Reading a nanobody interface on a MaoC family dehydratase

The target is a MaoC family dehydratase from Alphaproteobacteria. Its site includes a strand surface around T24, S25 and M26, with A95 and I97 nearby, and a helical surface that runs from K33, L36 and W37 to E63, L66 and F67.

Target sequence: MELRSDVPKIWNYAAFEEGQDLGTSMLSIDDAKLRLWAAIFDRPYCAAKRQPSNSLLISVMMEAYLFVAQPRPPGNIHAGQKLHLSGRAPRMDEALIVTTRVTKKEERKGRKWLTFESRIVSGGDALLTGEILTIWAE

The binder is a nanobody of 118 residues, numbered sequentially along the chain rather than by an antibody scheme.

Starting sequence: QVQLVETGGGLVQPGGSLKLSCAASGSISGISSMGWYRQAPGKQRELVATMLSNGGIYSEDSVKGRFTISRDNAKNTVYLQMNSLKPEDTAVYYCNARRGNFAAEDYWGQGTQVTVSS

Computed backbone of the complex, before any changes:
């Protein structure tokens, strides 16, 4: 029961600023993540082909996006995403550095729009840039 | 559930050194990274250094060459050796552990104060 925090109690719409850097994470695609991915799609994964697909970069992006700006109010809507895959495919176990920032904050017709950008980089190589379009409830 | 206990913070003069420790216990199977974040008053928590279970290391540019992350797998402990400390390094340092799953599970220690002041 304890807790001491200098962060906001909740990340509502007003807490964000356009251009704000929300933080950096280091993640990887390991064998456990590949097995979990295969289980989600109800398929035995080919263990002899331990090559992660670009779709796993999307899961890495979303995982890093969920690590930042917590806690969040309930009722936010994931309205869409745009992905730019530039550079090489991901490799097993490599360090993936993911940074997330606010690129757009706009209130239109009663909706509280936030666009986030996550960039996945490894060894100086850009692997994915993702835009995450959301509508915030509060 | 994972419990993280930090030790090693304190008051030092500029140019001094500290070594932080973070011992993990509980349901530690599946932890994919452990590392250190810091938060100065009025600022956002920022990543300092982290280590993947496979040994991969990341350190922020502001601490590269001065801070070194290491681990002792037998003790489930990660360390942050902090050298050439500057007043700008003053913050509460938090240990973080992340589980390698899609639920974005992470765990935090209570924090240890590091104060660099003459």

Every structure and binding effect described here is computed, and none is measured. At the start, the binder's CDR2 lies over the target's M26, its CDR3 meets the helices, and its framework reaches target residues D21, L22 and T24. All substitutions are in the binder, and each variant is built on and compared with the baseline, the best design so far.

Q: What does T50D do in CDR2?

A: It is predicted to bind far better. Aspartate rests against the target's M26 as threonine did, while the binder's Q44 gains a hydrogen bond to the target's Q20. A charge has no obvious advantage beside methionine, so the local contact does not explain the gain, though the binder may sit slightly differently. T50D enters the baseline.

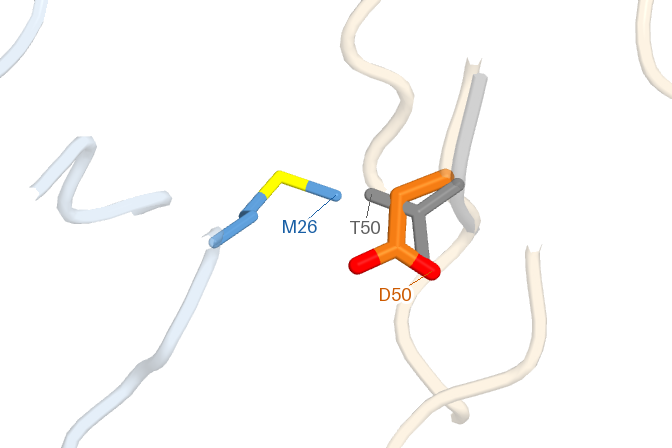
T50D beside target M26, with the old side chain in gray, the new one in orange and target residues in blue. Throughout, dashed lines are the polar contacts of just the one model drawn; the text counts only contacts that most of the models share.

Q: How does G56S+N101D fare?

A: Predicted binding is greatly reduced. In the baseline, G56 in CDR2 grazes the target's M26, and N101 in CDR3 lies at the edge of target K33, L36 and E63. The variant has no reliable pose. Serine could crowd the glycine's place, or aspartate could be repelled by E63, but the pair cannot separate these ideas.

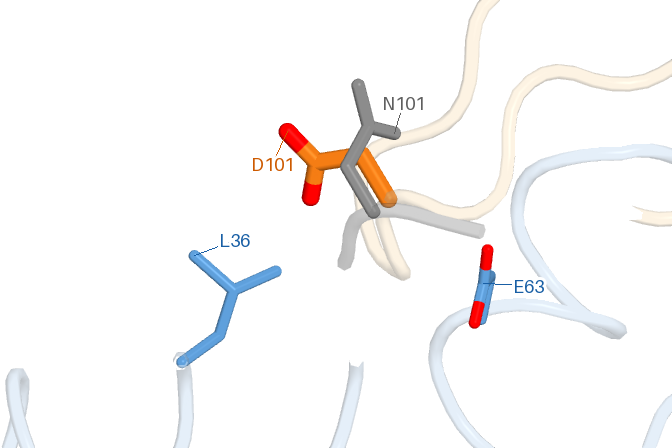
N101D near target L36 and E63, with the variant laid onto the baseline pose.

Q: And N54S+N101D?

A: This variant also comes out far behind in the prediction, with no dependable placement. The binder's N54 normally hydrogen-bonds to the backbone of target D93, and the shorter serine may not reach. With N101D present again, neither substitution can be singled out.

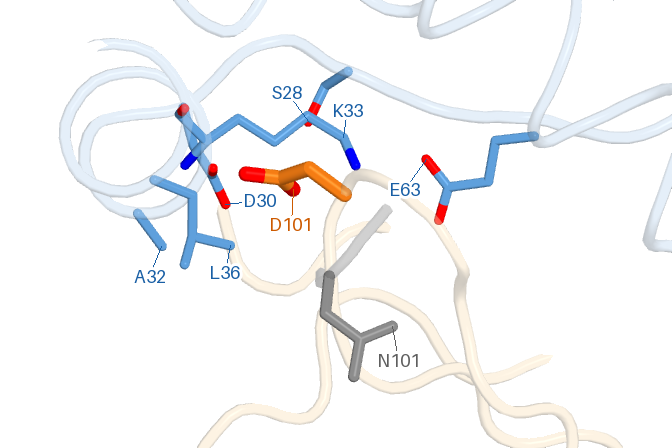
N101D with target K33, L36 and E63 among the residues drawn, the variant overlaid on the baseline pose.

Q: What follows from L52M+D106E?

A: The modelled interaction gets much weaker. In CDR2, methionine keeps leucine's contacts with target M26 and A95 and adds S28. In CDR3, glutamate lies against target F67 as aspartate did, and the binder's L47 picks up target S25. The contacts do not account for the loss, although both new side chains are more flexible and may cost more to hold still.

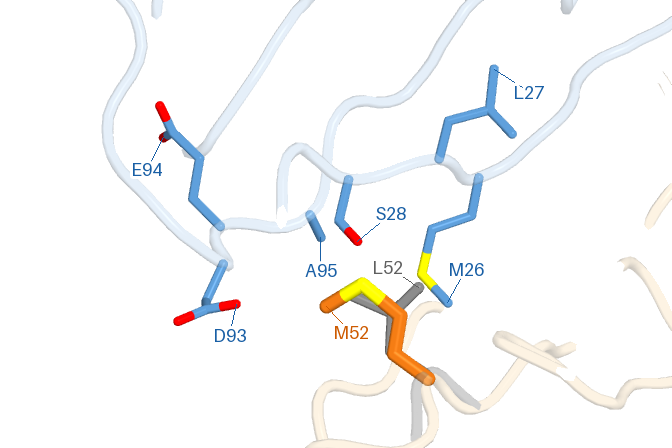
L52M with target M26, S28, A95 and their neighbors.

Q: What about G100R+E105S in CDR3?

A: The pair is predicted to be very harmful. Where glycine skimmed target K33 and L36, arginine forms a salt bridge with D30 and touches A32. Serine gives up glutamate's faint contact with target F67. The pose shifts, bringing new framework contacts, but the binder's F102 loses target W37 and L56, and its Q44 loses the bond to Q20. The salt bridge apparently cannot pay for what is displaced.

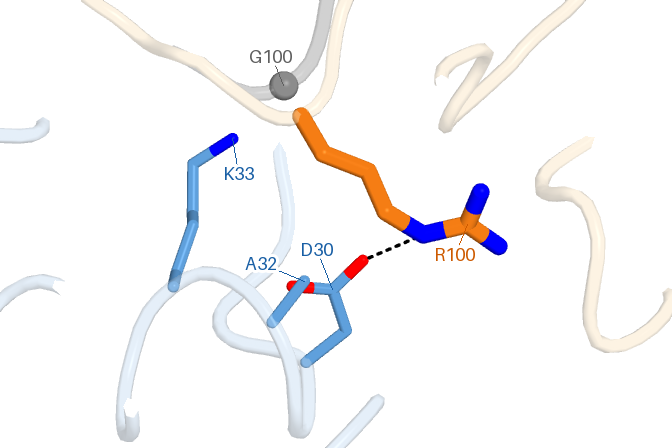
G100R beside target D30, A32 and K33.

Q: What does D106N do by itself?

A: It is predicted to bind worse. Asparagine keeps aspartate's shape and its contact with target F67 while dropping the charge, and the binder's Y37 and W108 now reach F67 too. The added contacts leave the decline unexplained, and the baseline still carries only T50D.

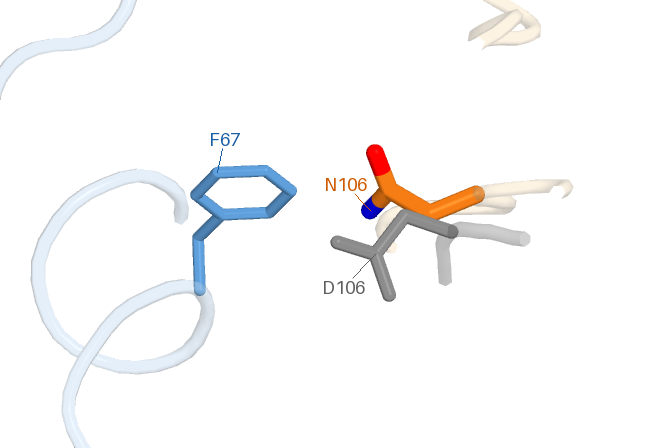
D106N against target F67.

Q: What happens with N101D+D106N?

A: Predicted binding is improved. The binder's N106 stays on target F67, joined by its Y37 and N96, and the backbone of its G100 gains a hydrogen bond to target K33. Position 101, once a marginal contact, now puts a negative charge near target E63, which would ordinarily be unfavorable.

Since D106N alone falls behind, N101D makes the difference in this setting. Yet both earlier variants with N101D, which retained D106, did poorly. Perhaps moving a charge along the loop, instead of adding one, helps it settle near K33, though those variants also had CDR2 changes. Both substitutions join T50D in the baseline.

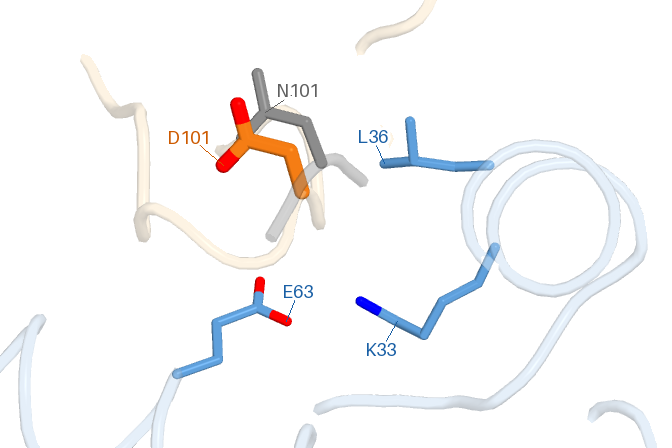
N101D among target K33, L36 and E63.

Q: How does I31L+R98Q compare?

A: It comes out far behind in the prediction. Neither isoleucine nor leucine at CDR1 position 31 holds a steady contact. In CDR3, R98 had spanned the site, hydrogen-bonding to the backbone of target M26 and lying against F67. The variant adopts another pose, with glutamine bonded to the backbone of the target's N54. Losing arginine's reach is the likelier cause, though it is not isolated.

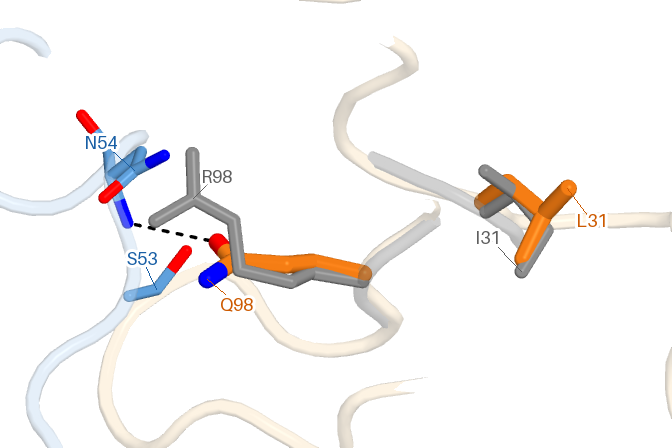
R98Q+I31L with target S53 and N54, the old binder laid onto the new pose.

Q: What is the effect of D50I+L52F?

A: The variant is predicted to bind much worse. In the baseline both positions touch target M26, and L52 also meets S28 and A95. More hydrophobic bulk might seem to suit methionine, but no convincing pose emerges, so there may be too little room.

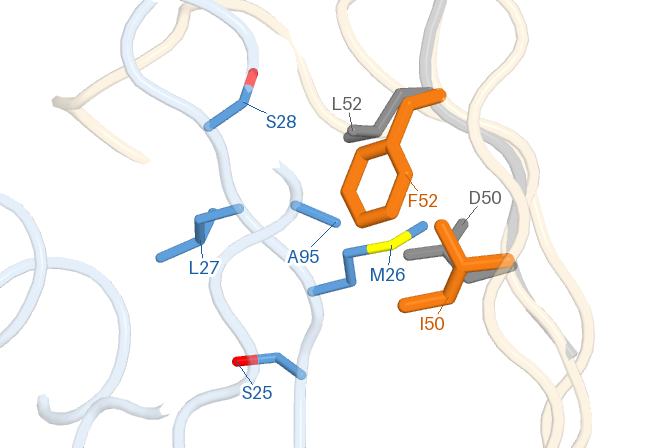
D50I+L52F near target M26, S28 and A95, with the variant placed on the baseline pose.

Q: Where does S32H+F102K lead?

A: The modelled interaction becomes far weaker, and the pose is uncertain. S32 in CDR1 only brushes target D30, whereas F102 in CDR3 nestles among target K33, L36, W37, I40, L56 and S59. Lysine would put a charge in that largely nonpolar pocket, a plausible cause, though histidine may contribute.

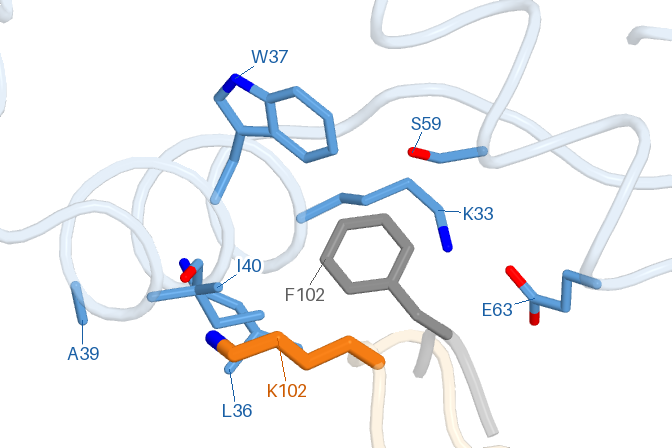
F102K among target K33, L36, W37, I40 and S59, with the variant overlaid on the baseline pose.

Q: What does F102W do in that pocket?

A: It is predicted to be strongly harmful. Of phenylalanine's partners, tryptophan retains only target L36. The binder also loses the bond from G100 to target K33 and the contact from A104 to F67, while its D101 leaves E63. The larger ring probably fits poorly and unsettles the loop.

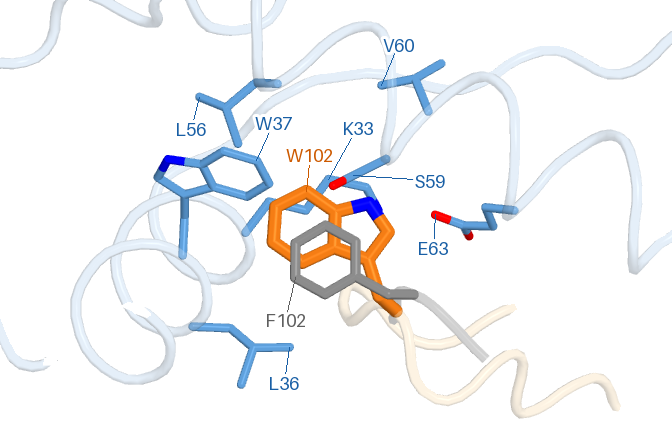
F102W with target L36, W37, L56 and surrounding residues.

Q: And L52F alone?

A: Predicted binding drops sharply. Leucine's fit against target M26, S28 and A95 gives way to no reliable pose. This substitution is therefore damaging even without D50I, perhaps because a rigid ring cannot fill the space as branched leucine does.

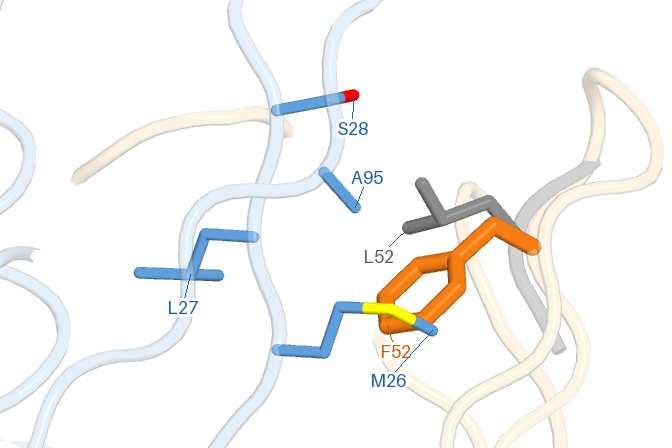
L52F by target M26, L27, S28 and A95, with the variant laid onto the baseline pose.

Q: How does CDR3 respond to A103V+A104M?

A: The variant is predicted to bind worse. Valine loses alanine's light touch on target L66. Methionine keeps target E63 and L66 but loses F67, and the binder's D101 moves away from E63. The extra bulk may hold the loop off the helix, though either substitution could be responsible.

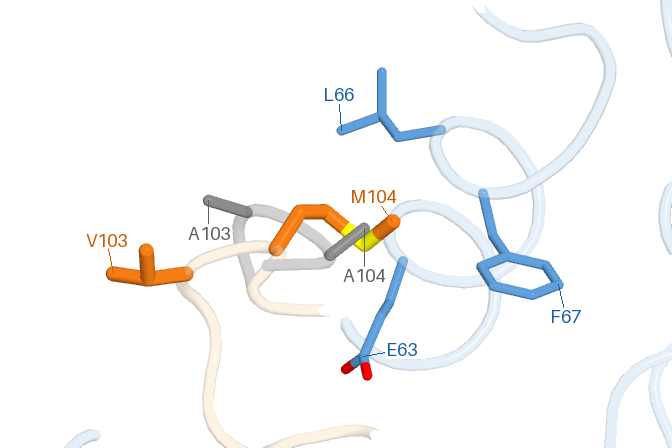
A103V+A104M alongside target E63, L66 and F67.

Q: What comes of N54H in CDR2?

A: It falls far behind in the prediction, without a trustworthy pose. Histidine can form hydrogen bonds, but its ring may not reproduce asparagine's bond to the backbone of target D93. Together with the earlier serine variant, this suggests that length and geometry matter here.

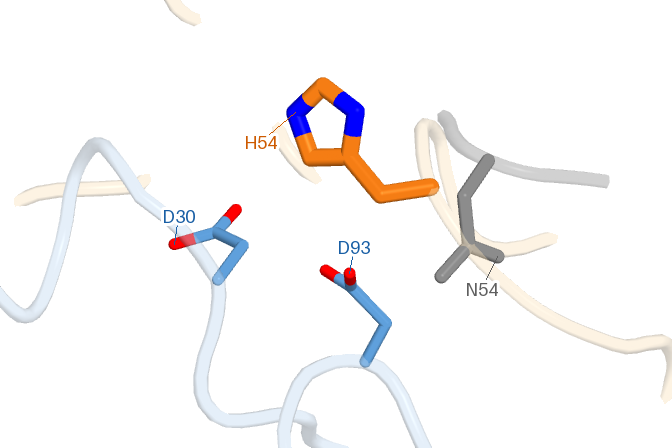
N54H near target D30 and D93, with the variant placed on the baseline pose.

Q: What about L52Q?

A: Predicted binding is much reduced, and the binder has no clear placement. Glutamine is close to leucine in size, but brings a polar amide to the mostly nonpolar patch at target M26 and A95. Size alone therefore seems insufficient.

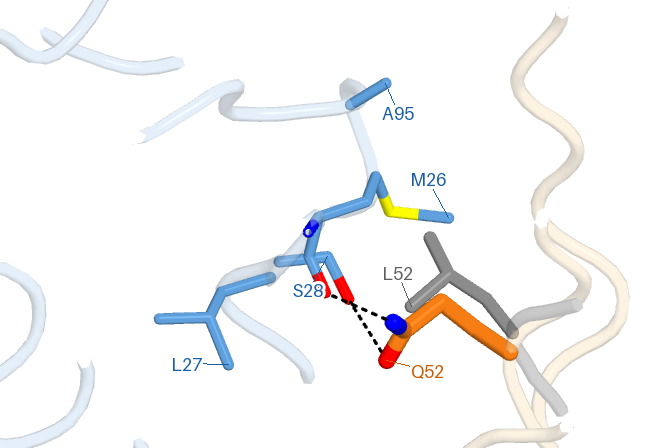
L52Q beside target M26, S28 and A95, with the variant overlaid on the baseline pose.

Q: How does L52W fare?

A: The modelled interaction gets far weaker, again with no settled pose. Tryptophan is hydrophobic but much bulkier than the leucine that fits against target M26, S28 and A95. The results at this position suggest a need for both nonpolar character and a particular shape.

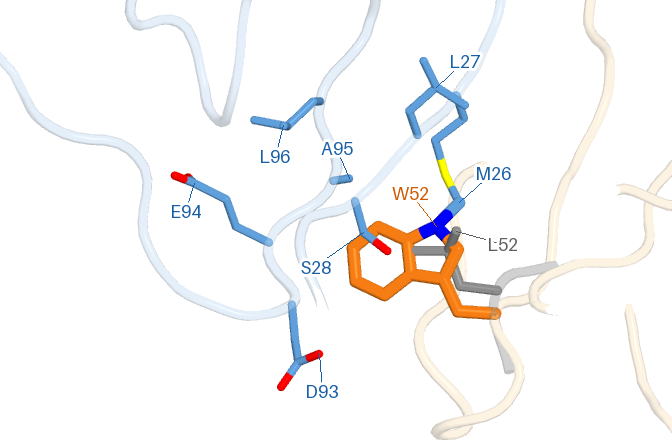
L52W with target M26, S28, A95 and nearby residues, the variant laid onto the baseline pose.

The best design overall is T50D+N101D+D106N. It is predicted to bind far better than the starting nanobody, and its interface is modelled with confidence.

Final sequence: QVQLVETGGGLVQPGGSLKLSCAASGSISGISSMGWYRQAPGKQRELVADMLSNGGIYSEDSVKGRFTISRDNAKNTVYLQMNSLKPEDTAVYYCNARRGDFAAENYWGQGTQVTVSS

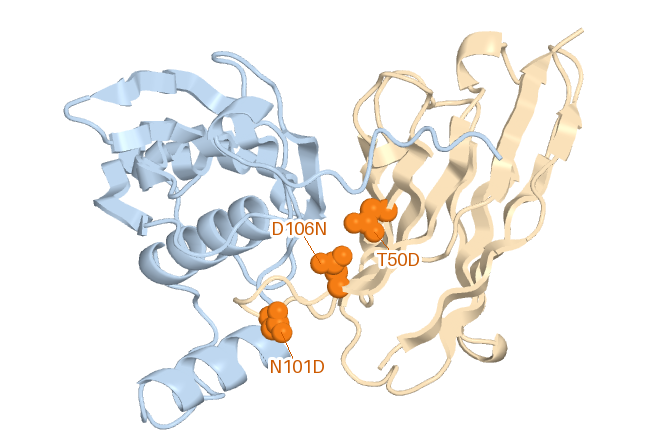
The final complex, with the target in pale blue, the binder in pale orange and the side chains that differ from the start as orange spheres.

What, then, does this target want from a binder? On the strand side, the predictions favor leucine at 52 against target M26 and A95, asparagine at 54 for the backbone of target D93, and aspartate over threonine at 50, for reasons the contacts leave open. The binder's Y58, L47 and Q44 extend this surface, although they were never varied.

On the helical side, the predictions favor phenylalanine at 102 in the pocket around target L36, W37 and I40, and D101 paired with N106. With less certainty, because these positions changed only in pairs, they favor arginine at 98 spanning target M26 and F67, and small residues at 100, 103 and 104. They argue against aromatic or polar replacements at 52, histidine at 54, a larger ring or probably a charge at 102, and new contacts gained at the cost of unseating F102.